The starting design was a nanobody of 114 residues, set against a SprT-like domain-containing protein from a Candidatus Acetothermia bacterium, and it had no well-defined seat on that target. Every structure and effect on binding described here came from computer predictions of the interface, and none from measurement. Residues are numbered sequentially along each chain, without an antibody numbering scheme.

The target, possibly a single domain of the protein: MPHRRKRLRWIKIGLARYELRWTIEGLRDGEEDGLFDPVGGTIKLHPELRDQPAEAFYVLVHELLHALIYTYGPRMSEAREEDLVTRWAMPLAEALVESGLVNLKEIKL

The starting nanobody: QVQLVESGGGLVQVGGSLRLSCVVSGSIPDSYLIGWYRQAPGKRREMVADIFSETITVYAGSVKGRFTISRDNAKKTSYLQMNNVKPEDTGVYYCRLIPSRRYWGQGTQVTVSS

Co-folded model of the target and the binder:
Amino acid sequence: MPHRRKRLRWIKIGLARYELRWTIEGLRDGEEDGLFDPVGGTIKLHPELRDQPAEAFYVLVHELLHALIYTYGPRMSEAREEDLVTRWAMPLAEALVESGLVNLKEIKL
Amino acid sequence: QVQLVESGGGLVQVGGSLRLSCVVSGSIPDSYLIGWYRQAPGKRREMVADIFSETITVYAGSVKGRFTISRDNAKKTSYLQMNNVKPEDTGVYYCRLIPSRRYWGQGTQVTVSS
């Protein structure tokens, strides 16, 4: 079994804390690069993204948007939530990286 | 659903150039990341380049300075310009729409002859 590694453990959204975890556990096979799991208190990223900082950052932003909707609303269907998050995640990630506020070469996930 | 079609592969001499295209069609989100990957016989598929925007790109170390990724959002197309190609660049090249791992193109074969 490979050595387990520790990294930044959690992200605070409102009063909740979510562990950032590199795992395929709970990800739909072949379809998902990440998952916001409010019941388990985790934000999951697919382990293959460790060497893909641009994709990892985009996926993190995508899951953080789910966490914001979960915490602050409004309530909506799963399909509508995914559509909204997909529309917003890339422009938000691009804005942060293109502005220089996030440096993909120095980001620690 | 989304479809990706790679094209532009073929035989190229060592030191030569080749341009690959990836056309994305179907029910495409307004914003998406395009990634290029390659797989040589008997090896694992590896990332080659990603593009967030026309100006934000990430490259594998083995291709940096030789390959250039670009995109034309109006045509929903990404390009991979391969310059100064090496035998190690031989393989099947795929594009992928991010965030979905389910959509891969069929691939386009690039063969670098010495």

The first mutant, I56N, put a polar amide in place of Ile56 in CDR2, which had no reliable contacts to describe. It came out behind the starting design in the prediction. This nanobody also failed to settle on the target, so no contact could explain the difference.

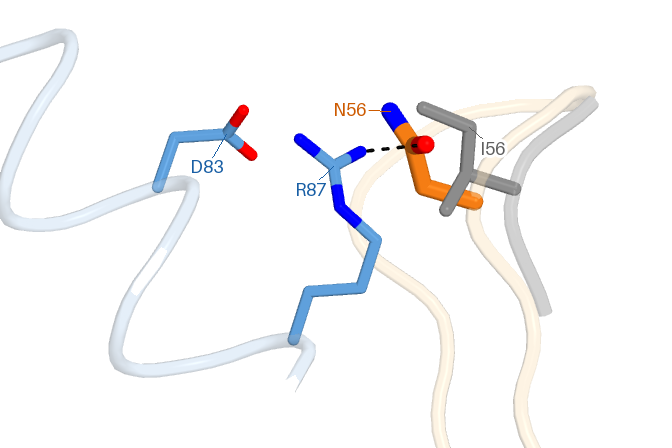
I56N near target Asp83 and Arg87, with the old binder laid onto the new pose; the old side chain is gray, the new one orange and the target's residues blue. Each close-up shows one of several predicted models, with close polar atoms joined by dashes; the description keeps to bonds found in a majority of the models.

S100L replaced Ser100 in CDR3, likewise without a defined partner, with a larger, hydrophobic leucine. The prediction put this mutant far ahead, and it became the current lead. The nanobody now had a discernible pose, yet Leu100 only grazed the target's Asp33. The benefit may have been indirect, perhaps through the shape of CDR3.

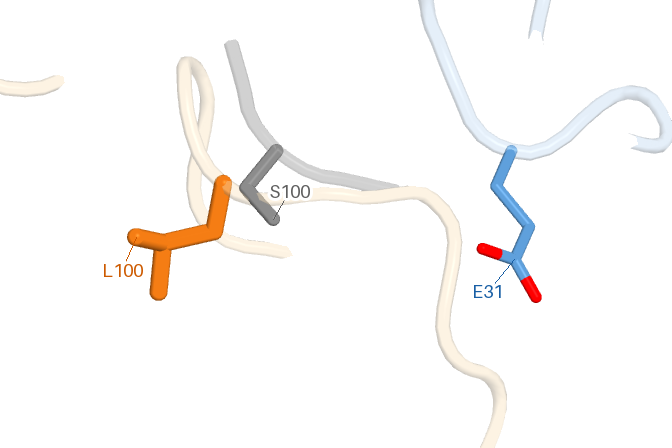
S100L, shown with target Glu31.

Next door, Pro99 rested against Tyr58 on a target helix, and P99I exchanged its ring for a branched chain. This mutant came out far behind in the prediction. The pose became uncertain, suggesting that proline's restraint on the backbone, or its fit against the aromatic ring, supplied something hydrophobicity alone could not.

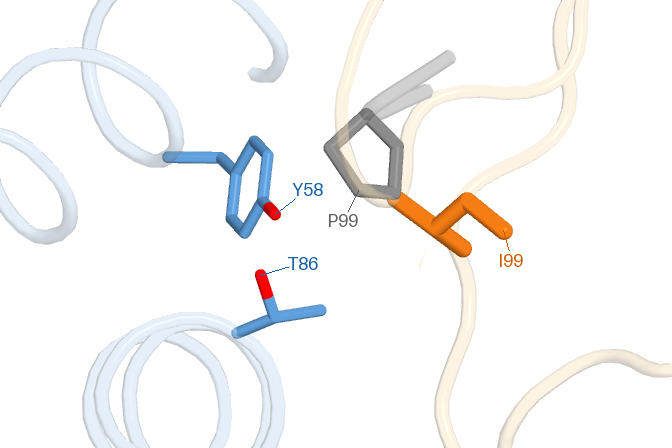
P99I, shown with target Tyr58 and Thr86.

Y32W enlarged Tyr32 in CDR1, which only brushed the target's Met90. In the prediction it fell far behind the current lead, and the nanobody lost its clear placement. So light a contact hardly explained this; tyrosine may have suited the nanobody's own loop structure.

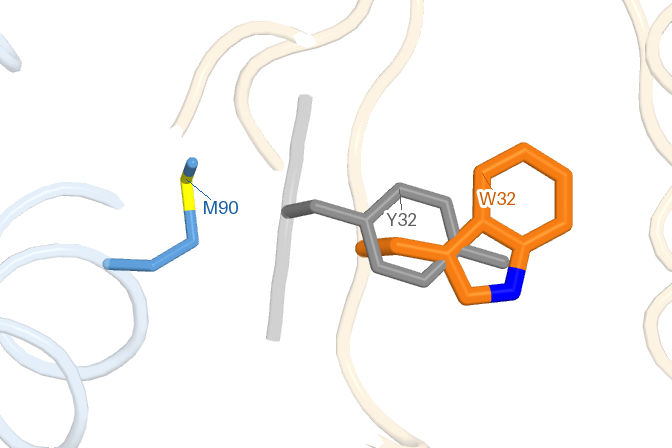
Y32W beside target Met90, with the variant laid onto the earlier design's pose.

Arg102 in CDR3 formed salt bridges with the target's Asp33 and Glu48, lay against its Glu31, Glu32, Asp33 and His46, and shared a main-chain hydrogen bond with that Glu31. R102K kept the positive charge but changed the group carrying it. The mutant came out far behind in the prediction, with no dependable pose. Charge alone seemed insufficient: arginine's broad guanidinium can engage several carboxylates in ways that lysine's compact amine cannot easily copy.

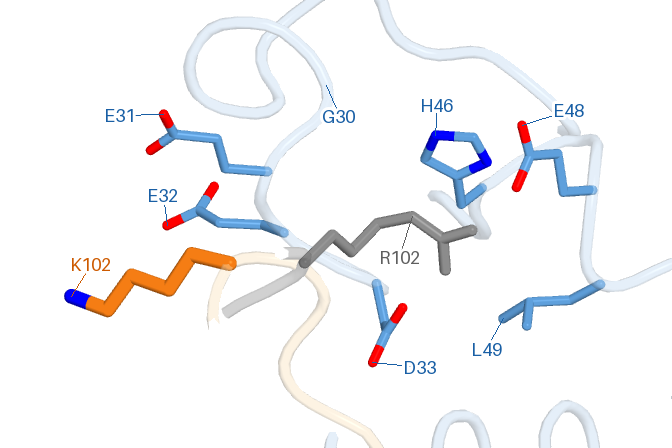
R102K with target Glu31, Asp33, Glu48 and their neighbours, the variant laid onto the earlier design's pose.

At the base of CDR3, Arg96 paired with the target's Asp33 and Glu55, and R96P replaced it with proline. The prediction left this mutant far behind. No settled complex emerged. Proline removed the charge facing those acids and could also have distorted the backbone, and the two effects could not be separated.

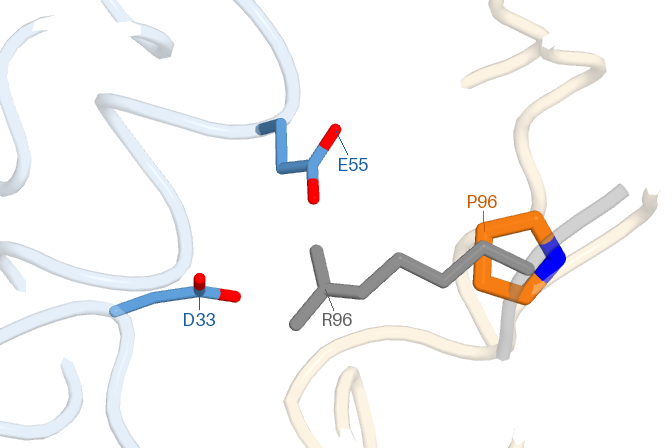
R96P, shown with target Asp33 and Glu55.

I98L moved a branch point in CDR3, where Ile98 lay against the target's helical Glu55 and Tyr58. This mutant came out ahead in the prediction and became the current lead, retaining S100L. Leu98 kept both partners. The nanobody's Pro99 gained contact with target Thr86, while its Asp30 lost a salt bridge to target Arg87. Leucine's shape probably let the loop settle more comfortably against the helices.

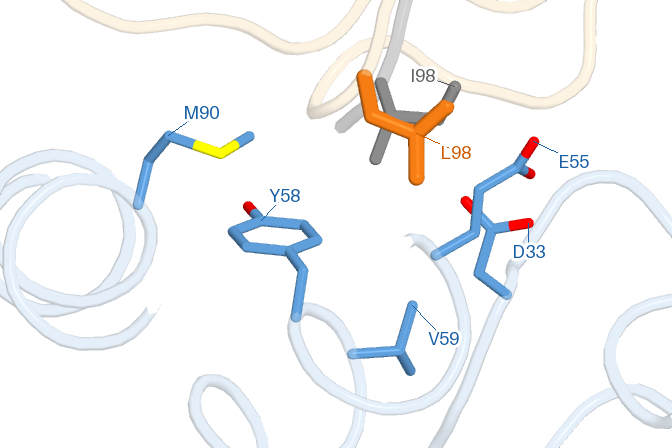
I98L, shown with target Asp33, Glu55, Tyr58, Val59 and Met90.

In this lead, Ile56 touched the target's Val97 and Glu98. I56T made the side chain smaller and gave it a hydroxyl. The prediction placed the mutant ahead, so it took over as the current lead, carrying both leucines forward. Thr56 lay against target Glu94 and Glu98 and hydrogen-bonded to Glu94 through both side-chain and backbone interactions. Elsewhere, the nanobody's Tyr37 reached target Gln52, its Arg44 paired with target Asp51 and its Phe52 met target Glu94, although its Leu33 left target Ala54. A short, branched hydrogen-bond donor appeared to suit this acidic stretch of helix.

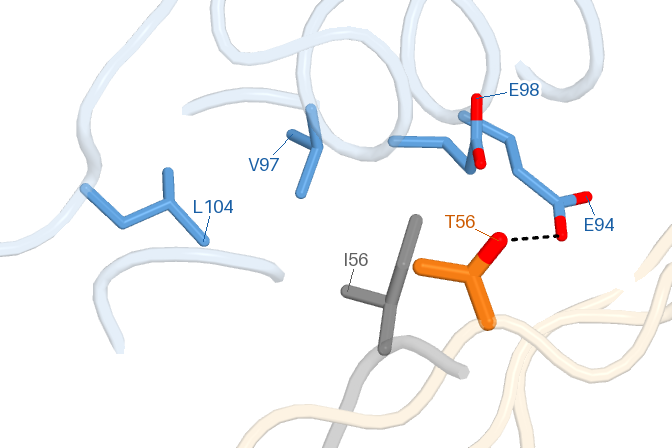
I56T, shown with target Glu94, Val97, Glu98 and Leu104.

Phe52 in CDR2 covered the target's Ala54, Met90, Ala93 and Glu94, a largely nonpolar patch spanning two helices. F52I substituted a smaller aliphatic side chain. It came out far behind in the prediction, and the pose could no longer be trusted. Isoleucine probably could not reproduce the reach and flat surface of the phenyl ring.

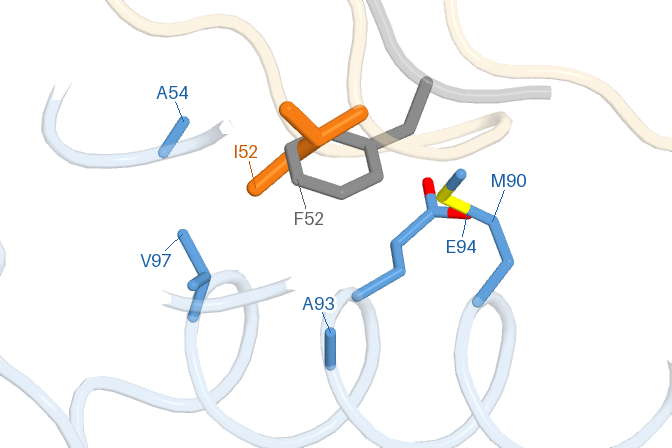
F52I with target Ala54, Met90, Ala93, Glu94 and Val97, the variant laid onto the earlier design's pose.

S53G removed the side chain of Ser53 in CDR2, which just skimmed the target's Glu94. This mutant trailed the current lead in the prediction. Gly53 lightly touched target Glu94 and Glu98, and the contacts around it shifted. The nanobody's Ser31, Leu33 and Phe52 gained target Glu94, Ala54 and Val97, respectively, but its Glu54 lost packing and a backbone hydrogen bond with target Glu94, and its Tyr37 left target Gln52. Glycine's flexibility may have loosened a useful loop conformation.

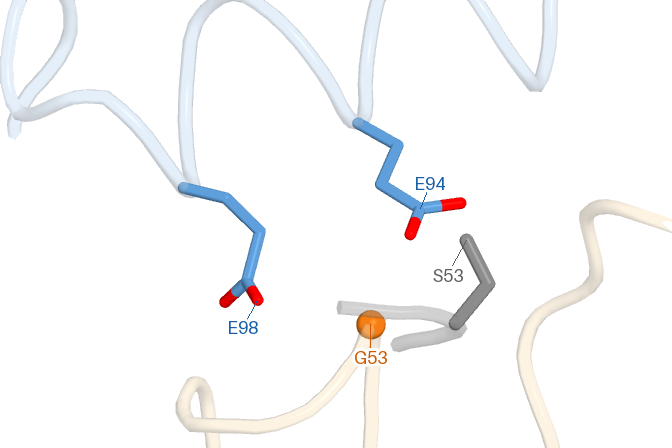
S53G near target Glu94 and Glu98, with the old binder laid onto the new pose.

Leu33 in CDR1 leaned on the target's Met90, and L33I swapped it for its isomer. The prediction set this mutant far behind. The nanobody no longer docked convincingly, possibly because branching next to the backbone fitted poorly here. The same pair of side chains had ranked in the same order at position 98.

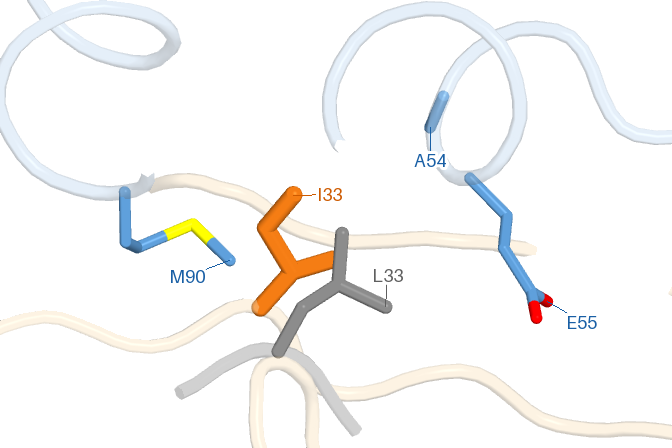
L33I, shown with target Ala54, Glu55 and Met90.

T57A trimmed Thr57 in CDR2, which had no consistent contact with the target. The mutant came out behind in the prediction. Ala57 had no steady partner either, and the changes lay elsewhere. The nanobody's Asp50, Arg96 and Arg101 gained contacts with target Ala54, Glu55 and Glu31, respectively, and Arg101 moved away from the like-charged target Arg28. However, its Tyr37 lost packing on target Glu55 and its Arg44 lost the bridge to target Asp51. Threonine favors extended strands and may have supported CDR2 from within.

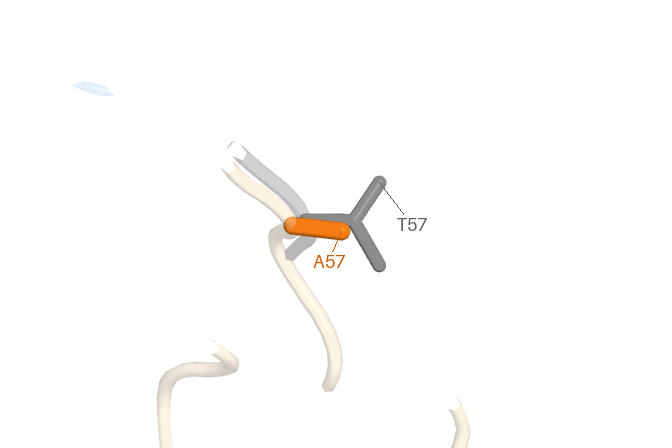
T57A, with no target residue close enough to be drawn.

R102N returned to Arg102, still bridging the target's Asp33 and Glu48 and bonded to the main chain of its Glu31, and introduced a short, neutral amide. In the prediction it landed far behind. Asn102 merely grazed target Gly30 and Glu31. The nanobody's Arg101 took up a salt bridge with target Asp33 and its Tyr37 hydrogen-bonded to target Gln52, but its Arg44 bridge and Glu54 backbone bond were among the losses. Together with the lysine result, this suggested that the site called for arginine's shape and reach as well as its charge.

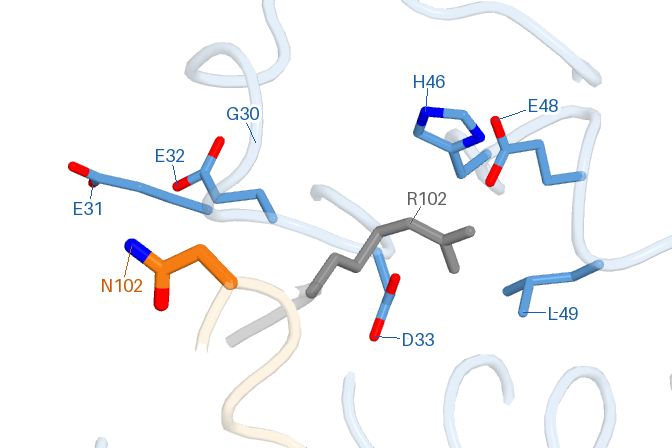
R102N, shown with target Glu31, Asp33, Glu48 and their neighbours.

Y32A cut Tyr32, with its faint contact to the target's Met90, down to a methyl group. This mutant came out far behind in the prediction and had no reliable pose. With both a larger and a smaller replacement faring badly, a specific structural role for tyrosine seemed plausible, though the interface contacts did not reveal it.

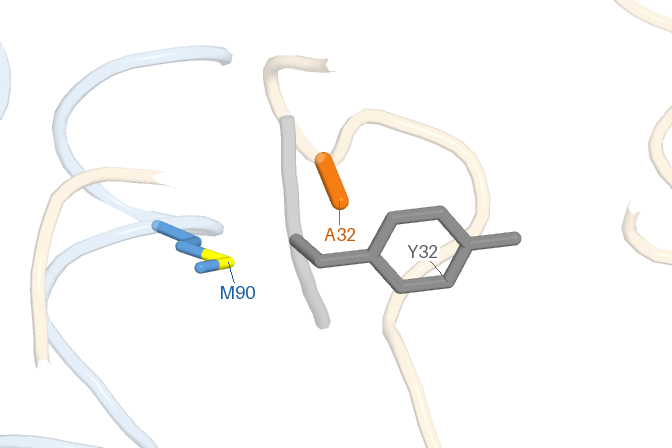
Y32A, shown with target Met90.

F52Y added a hydroxyl to Phe52, whose ring sat on the target's Ala54, Met90, Ala93 and Glu94. The prediction put it far behind the current lead. A defined pose was again missing. The hydroxyl may have crowded the patch or been buried without a partner; taken with isoleucine, it pointed to a close fit for phenylalanine.

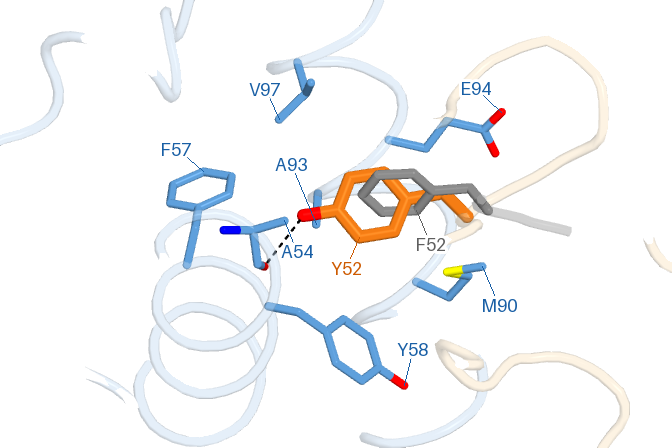
F52Y, shown with target Ala54, Phe57, Tyr58, Met90, Ala93, Glu94 and Val97.

T56V exchanged the hydroxyl of Thr56, which hydrogen-bonded to the target's Glu94 and also touched its Glu98, for a methyl of similar size. It came out far behind in the prediction. Val56 lay against target Val97 and Glu98, as isoleucine had, with no bonds to Glu94. The nanobody's Ser31, Ser53 and Thr55 found new hydrogen bonds to the two target glutamates, but its Glu54 backbone bond, Arg44 bridge and Tyr37 packing on target Glu55 disappeared. This comparison suggested that the hydroxyl was what mattered. Asparagine had not helped here, but it differed in shape and was tried before the nanobody had a pose.

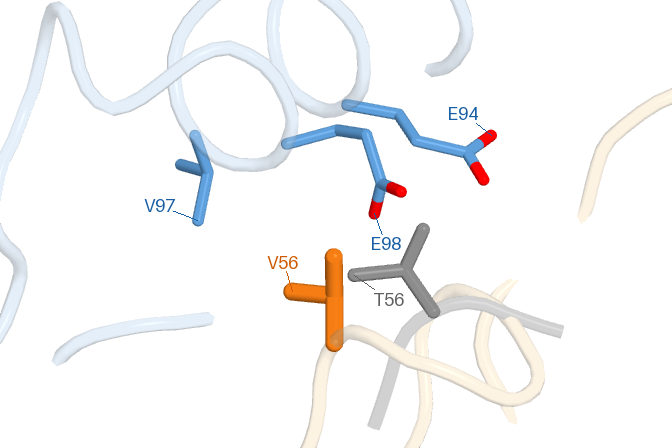
T56V, shown with target Glu94, Val97 and Glu98.

The best design overall therefore combined S100L, I98L and I56T. It came out far ahead of the start in the prediction, although its modelled interface was only moderately certain.

Its sequence: QVQLVESGGGLVQVGGSLRLSCVVSGSIPDSYLIGWYRQAPGKRREMVADIFSETTTVYAGSVKGRFTISRDNAKKTSYLQMNNVKPEDTGVYYCRLLPLRRYWGQGTQVTVSS

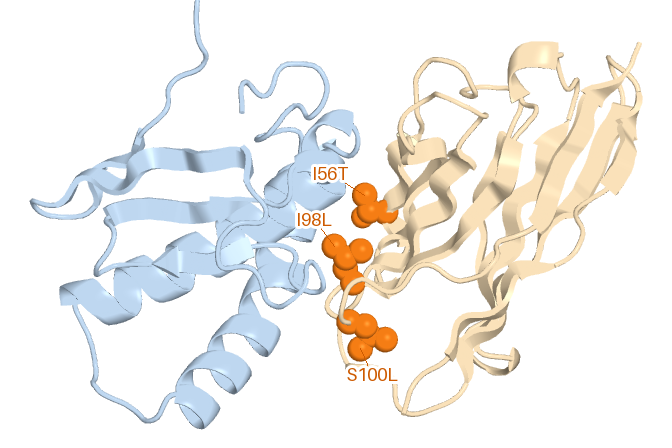
The whole final complex, with the target pale blue, the binder pale orange and the side chains that differ from the start as orange spheres.

On this target, the predictions favored a binder that combined positive charge with closely fitted nonpolar groups. The target's acidic loop from Glu31 to Asp33, together with its Glu48, was served by the nanobody's Arg102 and Arg96, assisted by Arg101. The helical surface around target Tyr58 and Met90 favored the nanobody's Leu98, Pro99, Leu33 and Phe52, while target Glu94 favored a threonine hydroxyl at binder position 56. Framework Tyr37 and Arg44 added contacts around target Asp51, Gln52 and Glu55, though neither was mutated.

The predictions also favored keeping the nanobody's Leu100, Tyr32, Ser53 and Thr57, despite their scant contact with the target. They argued against removing the tested arginines, loosening the loops, or trusting a substitution because it looked conservative: lysine at 102, tyrosine at 52, isoleucine at 33 and valine at 56 all carried a large predicted cost.